Researcher: This site on an HxlR family transcriptional regulator from Nitrosospira mixes greasy side chains with charged ones and exposed backbone. How does a minibinder cover the former without stranding the latter?
The target: MQVIKLHYNSFYRAFSITSMPAKPPTSDPTDSPGTQPTQEEPFLRSVCPVTNALDIFGDKWTLLIIRDLMLGKCRYQDLIASPERIASNILADRLKKMEGVGLVVRRAYQHRPVRYEYFLTEKGKDLGPVLEVIVKWGKRHYPGTMIFPKFERDEP
The starting binder: DFENMSREEKREMKKEMRKEYEYYEKNFKKAIKKYKKQGDKEFAEYLESEFEDMKREFEEFMRQ

Modelled complex:
Amino acid sequence: MQVIKLHYNSFYRAFSITSMPAKPPTSDPTDSPGTQPTQEEPFLRSVCPVTNALDIFGDKWTLLIIRDLMLGKCRYQDLIASPERIASNILADRLKKMEGVGLVVRRAYQHRPVRYEYFLTEKGKDLGPVLEVIVKWGKRHYPGTMIFPKFERDEP
Amino acid sequence: DFENMSREEKREMKKEMRKEYEYYEKNFKKAIKKYKKQGDKEFAEYLESEFEDMKREFEEFMRQ
Repeated sequence: MQVIKLHYNSFYRAFSITSMPAKPPTSDPTDSPGTQPTQEEPFLRSVCPVTNALDIFGDKWTLLIIRDLMLGKCRYQDLIASPERIASNILADRLKKMEGVGLVVRRAYQHRPVRYEYFLTEKGKDLGPVLEVIVKWGKRHYPGTMIFPKFERDEP
Repeated sequence: DFENMSREEKREMKKEMRKEYEYYEKNFKKAIKKYKKQGDKEFAEYLESEFEDMKREFEEFMRQ
């Protein structure tokens, strides 16, 4: 079995390239020899789940990168072309952080020169419902906003 | 459609594209330098390759 994000990857076979490696970076916390922290590490600011989530995606950019990945962008050049004009150093830093906290994996599709594509993990895909609520809130309170220009005008 | 633009319109678009390119170039170089300093050579090399692609596309645009 590819570590297939079945609701996306079985539908888009190009993303089912992995036998292993949309791997959670951990196979099993008890079996990983030092690659996973044990339960000794404290929470950064509190035990509140909202606090811990905001420490990951509480900036202006992380959820927008998630949005673009969910829309099927997977290459750096497509991500940097976002309508919000993310700076290239910020994009690089966020992709590195998102990989480090398990929201994305990167996969080389070329080696000379090296090129990566970025894919959401299951943890990353779980932010989809969060984005949907944010979209509903934004559309309700900021008339004239739109996800796709055409969808904003389909309501007679 | 760039090909259907007047000569003056093309010149103005190229000026704006150069300004945008310089913004991304500056920030790419910051990121590359940062990750080299941190010892992450593979990620720095990767960012260099992405910058070189953007640079090539920009130079091709400017030759039109």

Modeller: Its two helices lie across the target's helices, loops and strands. All structures here are computed, as is every verdict on whether binding rises, falls or holds. Each step mutates the template, the best binder so far.

Researcher: Binder Tyr35 hydrogen-bonds to target Asp93 and packs on Lys96. What does Y35F do?

Modeller: It is predicted to be deleterious. The pose shifts, and Phe35 lies against target Ala92 and Lys96. Losing the hydroxyl's bond to Asp93 is the likely cost.

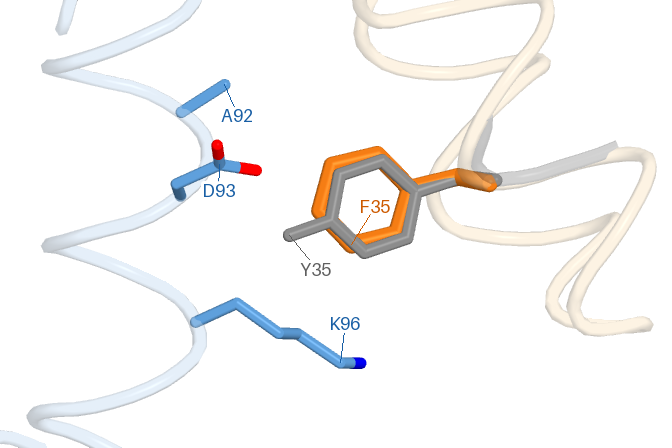
Y35F by target Ala92, Asp93 and Lys96, with the old side chain gray, the new orange and target residues blue. Only one of the repeated predictions is pictured each time, with dashes for its possible hydrogen bonds; some don't hold up in repeat predictions, and the text doesn't count them.

Researcher: And Y46V, where the tyrosine rests on target Val114, Arg115 and Tyr116?

Modeller: Expect a weaker binder. Of those, Val46 reaches only Tyr116, though binder Glu42 gains a salt bridge to target Arg106 as the pose moves. Valine seems too short to span this surface.

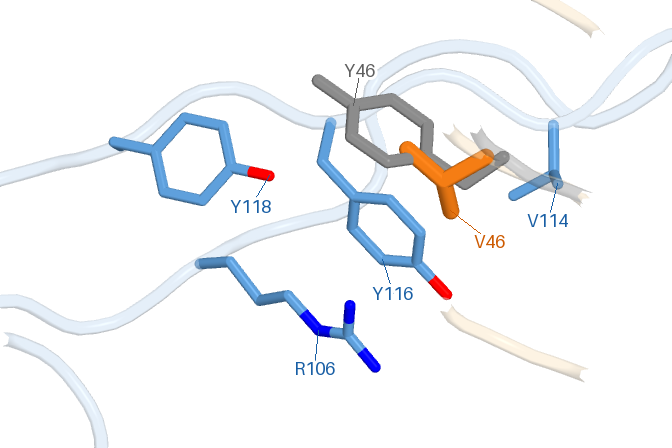
Y46V with target Arg106, Val114, Tyr116 and Tyr118.

Researcher: Binder Asp40 pairs with target Lys96, while Ser49 touches Pro113 and hydrogen-bonds to Arg115. What about D40S/S49F?

Modeller: The pair is predicted to be strongly deleterious, with no reliable pose. The lost charge, the added bulk or both could be responsible.

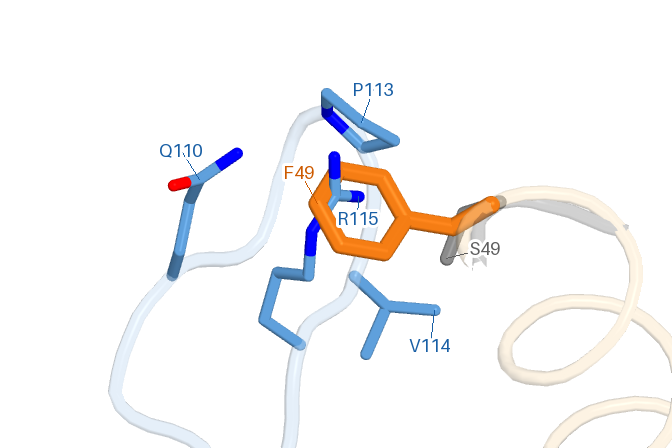
S49F overlaid on the template's pose, near target Gln110, Pro113, Val114 and Arg115.

Researcher: F28R replaces a ring that contacts target Tyr76 and Ser88 and whose residue forms a backbone hydrogen bond with Ser88.

Modeller: That is expected to be a weaker binder. Arg28 only grazes Ser88, and the shifted binder trades contacts elsewhere. A flexible, charged chain probably cannot replace the ring's packing.

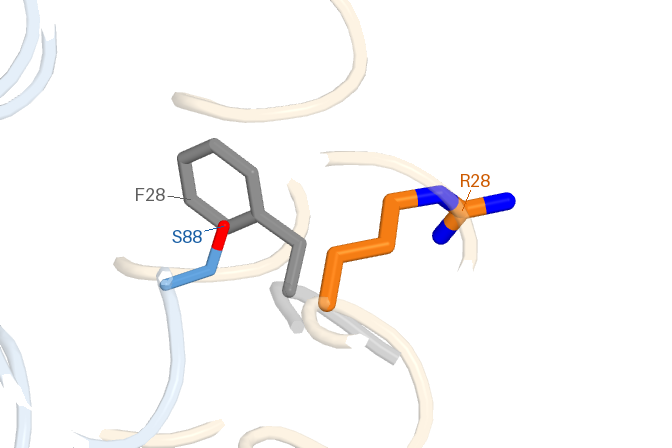
F28R beside target Ser88.

Researcher: Binder Phe43 sits against target Ala92, Lys96 and Arg106. How does F43E fare?

Modeller: It is predicted to be severely deleterious, and no convincing complex forms. Despite the positive neighbours, this spot apparently wants nonpolar cover for the alanine and the long side-chain stems.

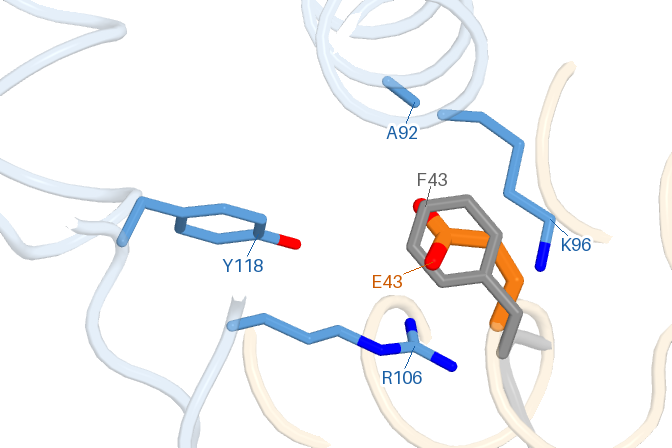
F43E overlaid on the template's pose, by target Ala92, Lys96, Arg106 and Tyr118.

Researcher: What of K34E, at the lysine salt-bridged to target Asp93?

Modeller: A much weaker binder is expected, its placement uncertain. Reversing the charge presumably turns attraction into repulsion.

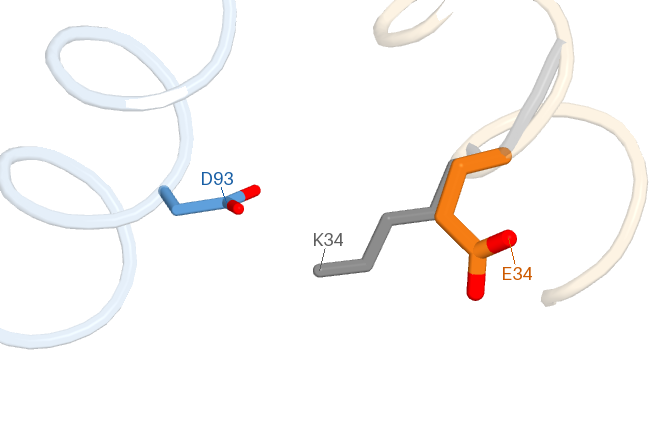
K34E overlaid on the template's pose, with target Asp93.

Researcher: Binder Ala31 nestles against target Asn89. And A31E?

Modeller: The mutation is predicted to be highly deleterious, leaving no dependable pose. Glutamate may crowd a close contact while bringing negative charge near target Asp93.

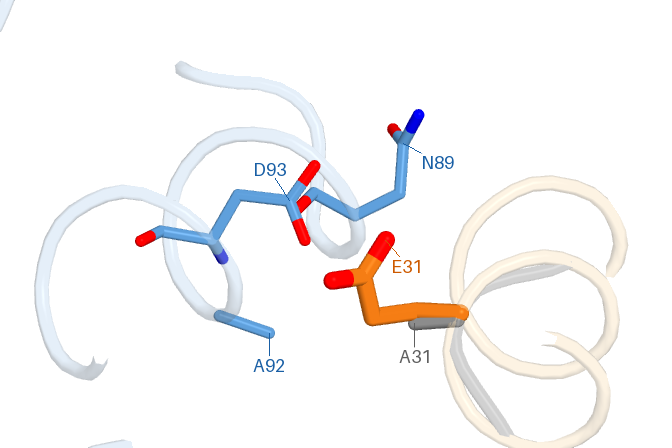
A31E overlaid on the template's pose, near target Asn89, Ala92 and Asp93.

Researcher: K34M/E50L changes the partner of target Asp93 and a glutamate lying on target Tyr76.

Modeller: This variant is expected to be a far weaker binder, without a settled arrangement. Losing the salt bridge would fit the K34E result, but the leucine may contribute too.

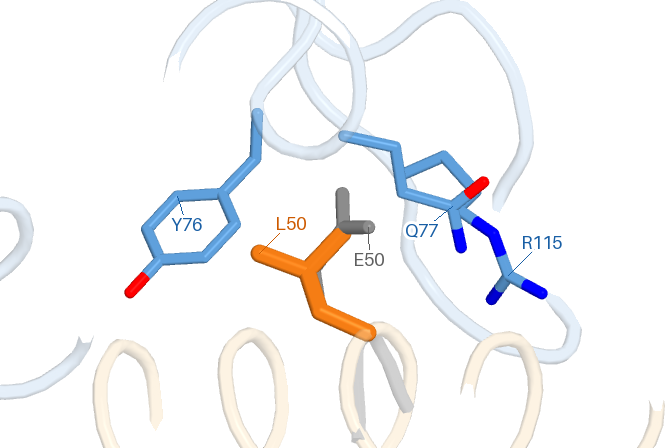
E50L overlaid on the template's pose, by target Tyr76, Gln77 and Arg115.

Researcher: F28K/E57Q alters the ring on target Tyr76 and Ser88, plus a glutamate with no steady target contact. What happens?

Modeller: It is predicted to be strongly deleterious, and the docking becomes unreliable. Given F28R, losing the ring is the likelier cause, though E57Q is not tested alone.

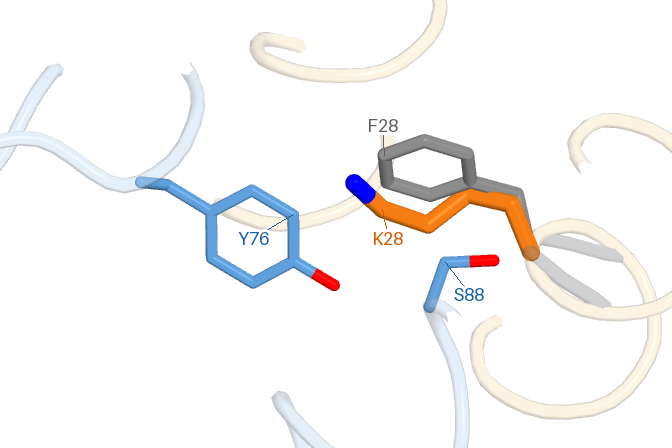
F28K overlaid on the template's pose, with target Tyr76 and Ser88.

Researcher: How about A31T/Y46F? The alanine meets target Asn89, and the tyrosine covers Val114 through Tyr116.

Modeller: The prediction is a weaker binder. Thr31 still meets Asn89, Phe46 contacts target Tyr76, Arg115 and Tyr116, and binder Tyr24 loses its backbone bond to target Ser88. Either threonine's branching or the missing hydroxyl might matter.

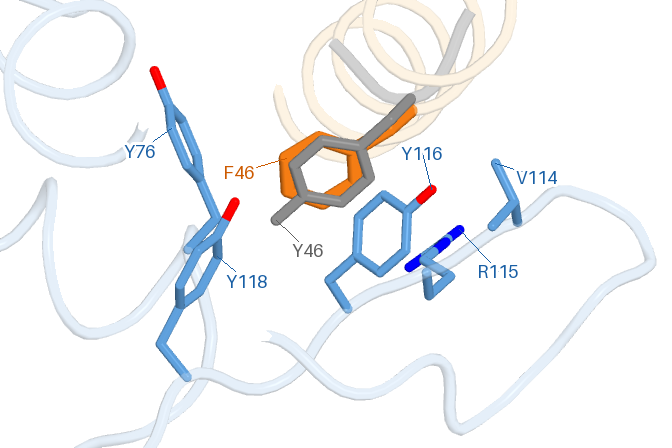
Y46F among target Tyr76, Val114, Arg115, Tyr116 and Tyr118.

Researcher: Binder Asp53 forms a salt bridge with target Arg115. What does D53N do?

Modeller: It is predicted to be neutral, and the template stays. In a shifted pose, Asn53 leans on Arg115 and hydrogen-bonds to target Gln77, while binder Ser49 loses its bond to Arg115. The new contacts may offset the losses.

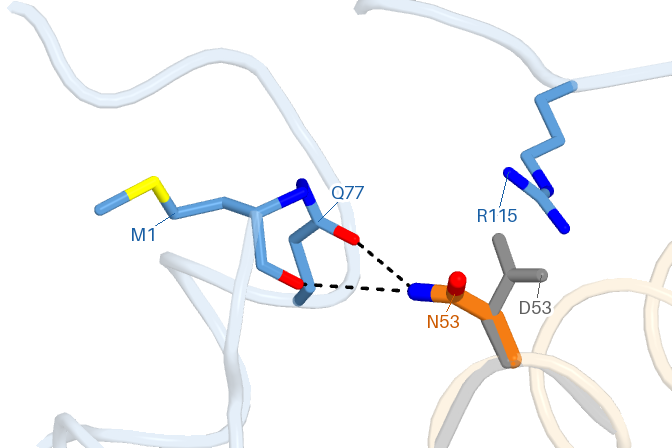
D53N with target Met1, Gln77 and Arg115.

Researcher: And L47F, where leucine fits against target Tyr76 and Ala92?

Modeller: A much weaker binder is expected, with no trustworthy pose. Both residues are hydrophobic, so the ring is probably too large or rigid for the space.

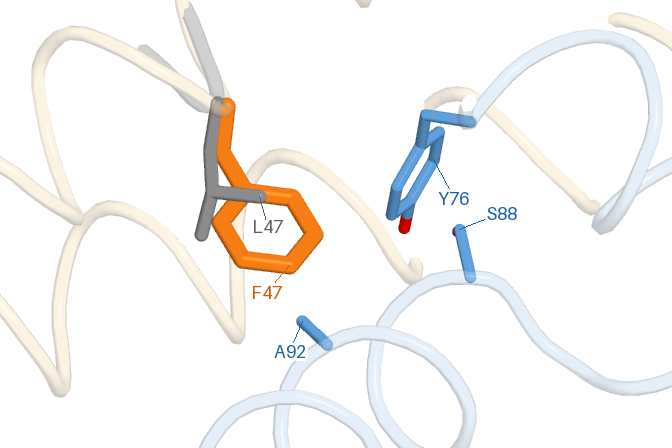
L47F overlaid on the template's pose, by target Tyr76, Ser88 and Ala92.

Researcher: In S49A/M54Y, the serine touches target Pro113 and bonds to Arg115, while the methionine just brushes Gln77.

Modeller: The pair is predicted to be strongly beneficial and becomes the template. Ala49 keeps Pro113, and Tyr54 packs on target Val3 and Ile4. As the pose shifts, binder Tyr24 gains hydrogen bonds to the target backbone at Arg85 and Ile86. Alanine's preference for helices and tyrosine's broader surface could both help, but neither is isolated.

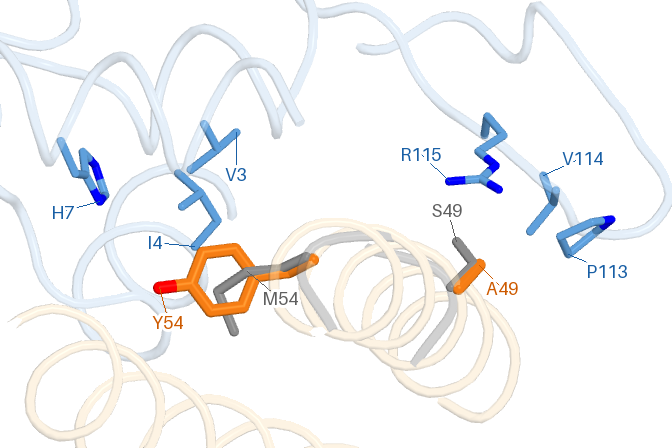
S49A/M54Y with target Val3, Ile4, His7, Pro113, Val114 and Arg115.

Researcher: Binder Tyr23 now rests on target Pro24 and Ala87, and Tyr46 on Tyr76, Val114 through Tyr116, and Tyr118. What about Y23R/Y46E?

Modeller: Together they are predicted to be deleterious. Arg23 lands near the like-charged target Arg85. Glu46 hydrogen-bonds to target Tyr118 and the Tyr116 backbone but gives up Tyr76 and Val114. Repulsion, reduced packing or both may outweigh those bonds.

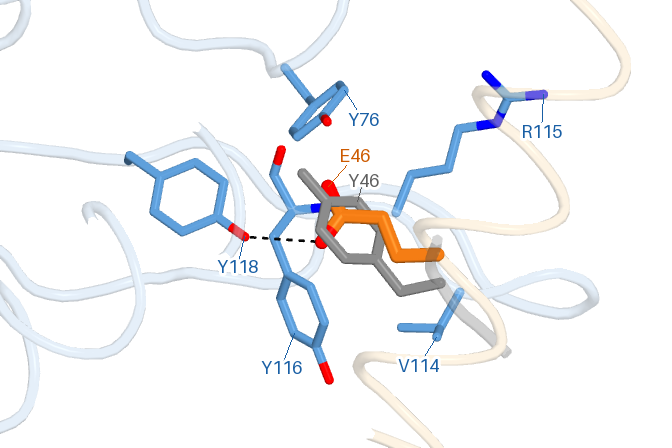
Y46E among target Tyr76, Val114, Arg115, Tyr116 and Tyr118.

Researcher: Binder Phe58 contacts target Ile4. How does F58H fare?

Modeller: It is expected to be a weaker binder. His58 hydrogen-bonds to target Tyr8 instead, and binder Met13 loses contact with Tyr8. Polar bonds here seem a poor exchange for hydrophobic packing.

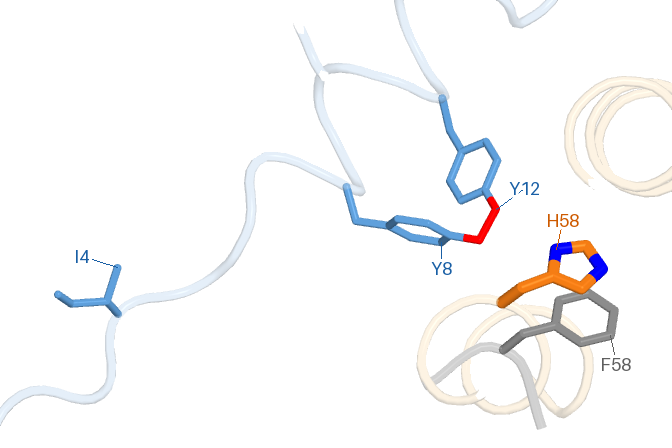
F58H near target Ile4, Tyr8 and Tyr12.

Researcher: Binder Tyr24 packs on target His7, Ile80, Ile86 and Ala87, with backbone hydrogen bonds involving Arg85, Ile86 and Ser88. And Y24Q?

Modeller: The mutation is predicted to be beneficial and joins the template. The pose adjusts, and Gln24 keeps Ile80 and Ala87 while bonding to the Ile86 and Ser88 backbone and the Ser88 side chain. Binder Asn27 regains target Ala87. An amide both donates and accepts hydrogen bonds, which probably suits this exposed backbone.

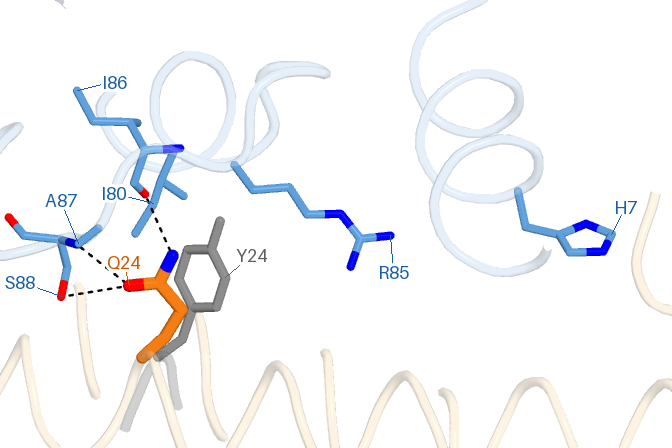
Y24Q with target His7, Ile80, Arg85, Ile86, Ala87 and Ser88.

Researcher: What about K36R, at a lysine with no lasting target contact?

Modeller: It is predicted to be neutral and is not kept. Arg36 also stays clear of the target, so the interface is unlikely to notice.

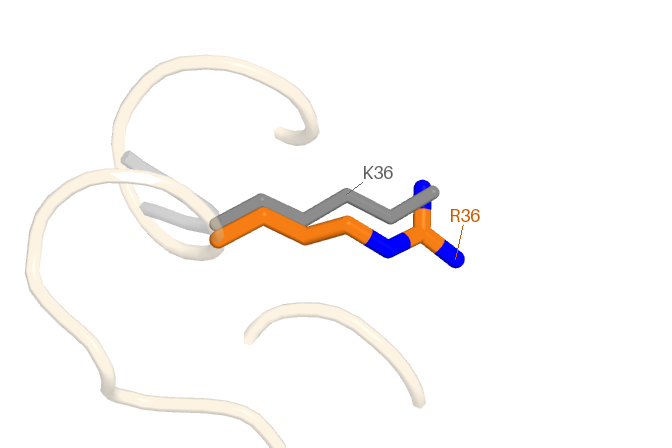
K36R, with no target residue close enough to draw.

Researcher: Which design comes out best?

Modeller: The one carrying Y24Q/S49A/M54Y, expected to be a far stronger binder than the start, with a confidently modelled interface. Its Tyr54 now lies on target Ile80 rather than Val3 and Ile4, so those earlier contacts are uncertain guides.
Its sequence: DFENMSREEKREMKKEMRKEYEYQEKNFKKAIKKYKKQGDKEFAEYLEAEFEDYKREFEEFMRQ

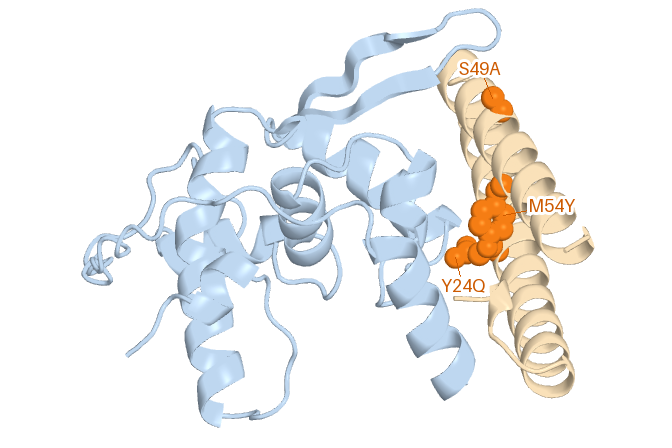
The final complex, target pale blue and binder pale orange, with mutated side chains as orange spheres.

Researcher: So what does this target want?

Modeller: The predictions favor a fitted hydrophobic centre: binder Phe28 and Leu47 against target Tyr76, Phe43 over Ala92 and Lys96, and Tyr46 spread across Val114 through Tyr116. Small Ala31 suits the approach to target Asn89.

Around that centre, they favor binder Lys34 and Tyr35 facing target Asp93, and glutamine at 24 bonding to Ile86 and Ser88. Alanine at 49 and tyrosine at 54 are favored as a pair, while 53 tolerates a neutral amide. Binder Glu20 and Asp40 keep salt bridges to target Arg85 and Lys96, though neither is tested alone.

They disfavor charge in place of the rings at binder positions 28 and 43, acids near target Asp93, a ring at 47, a short side chain at 46, and histidine at 58.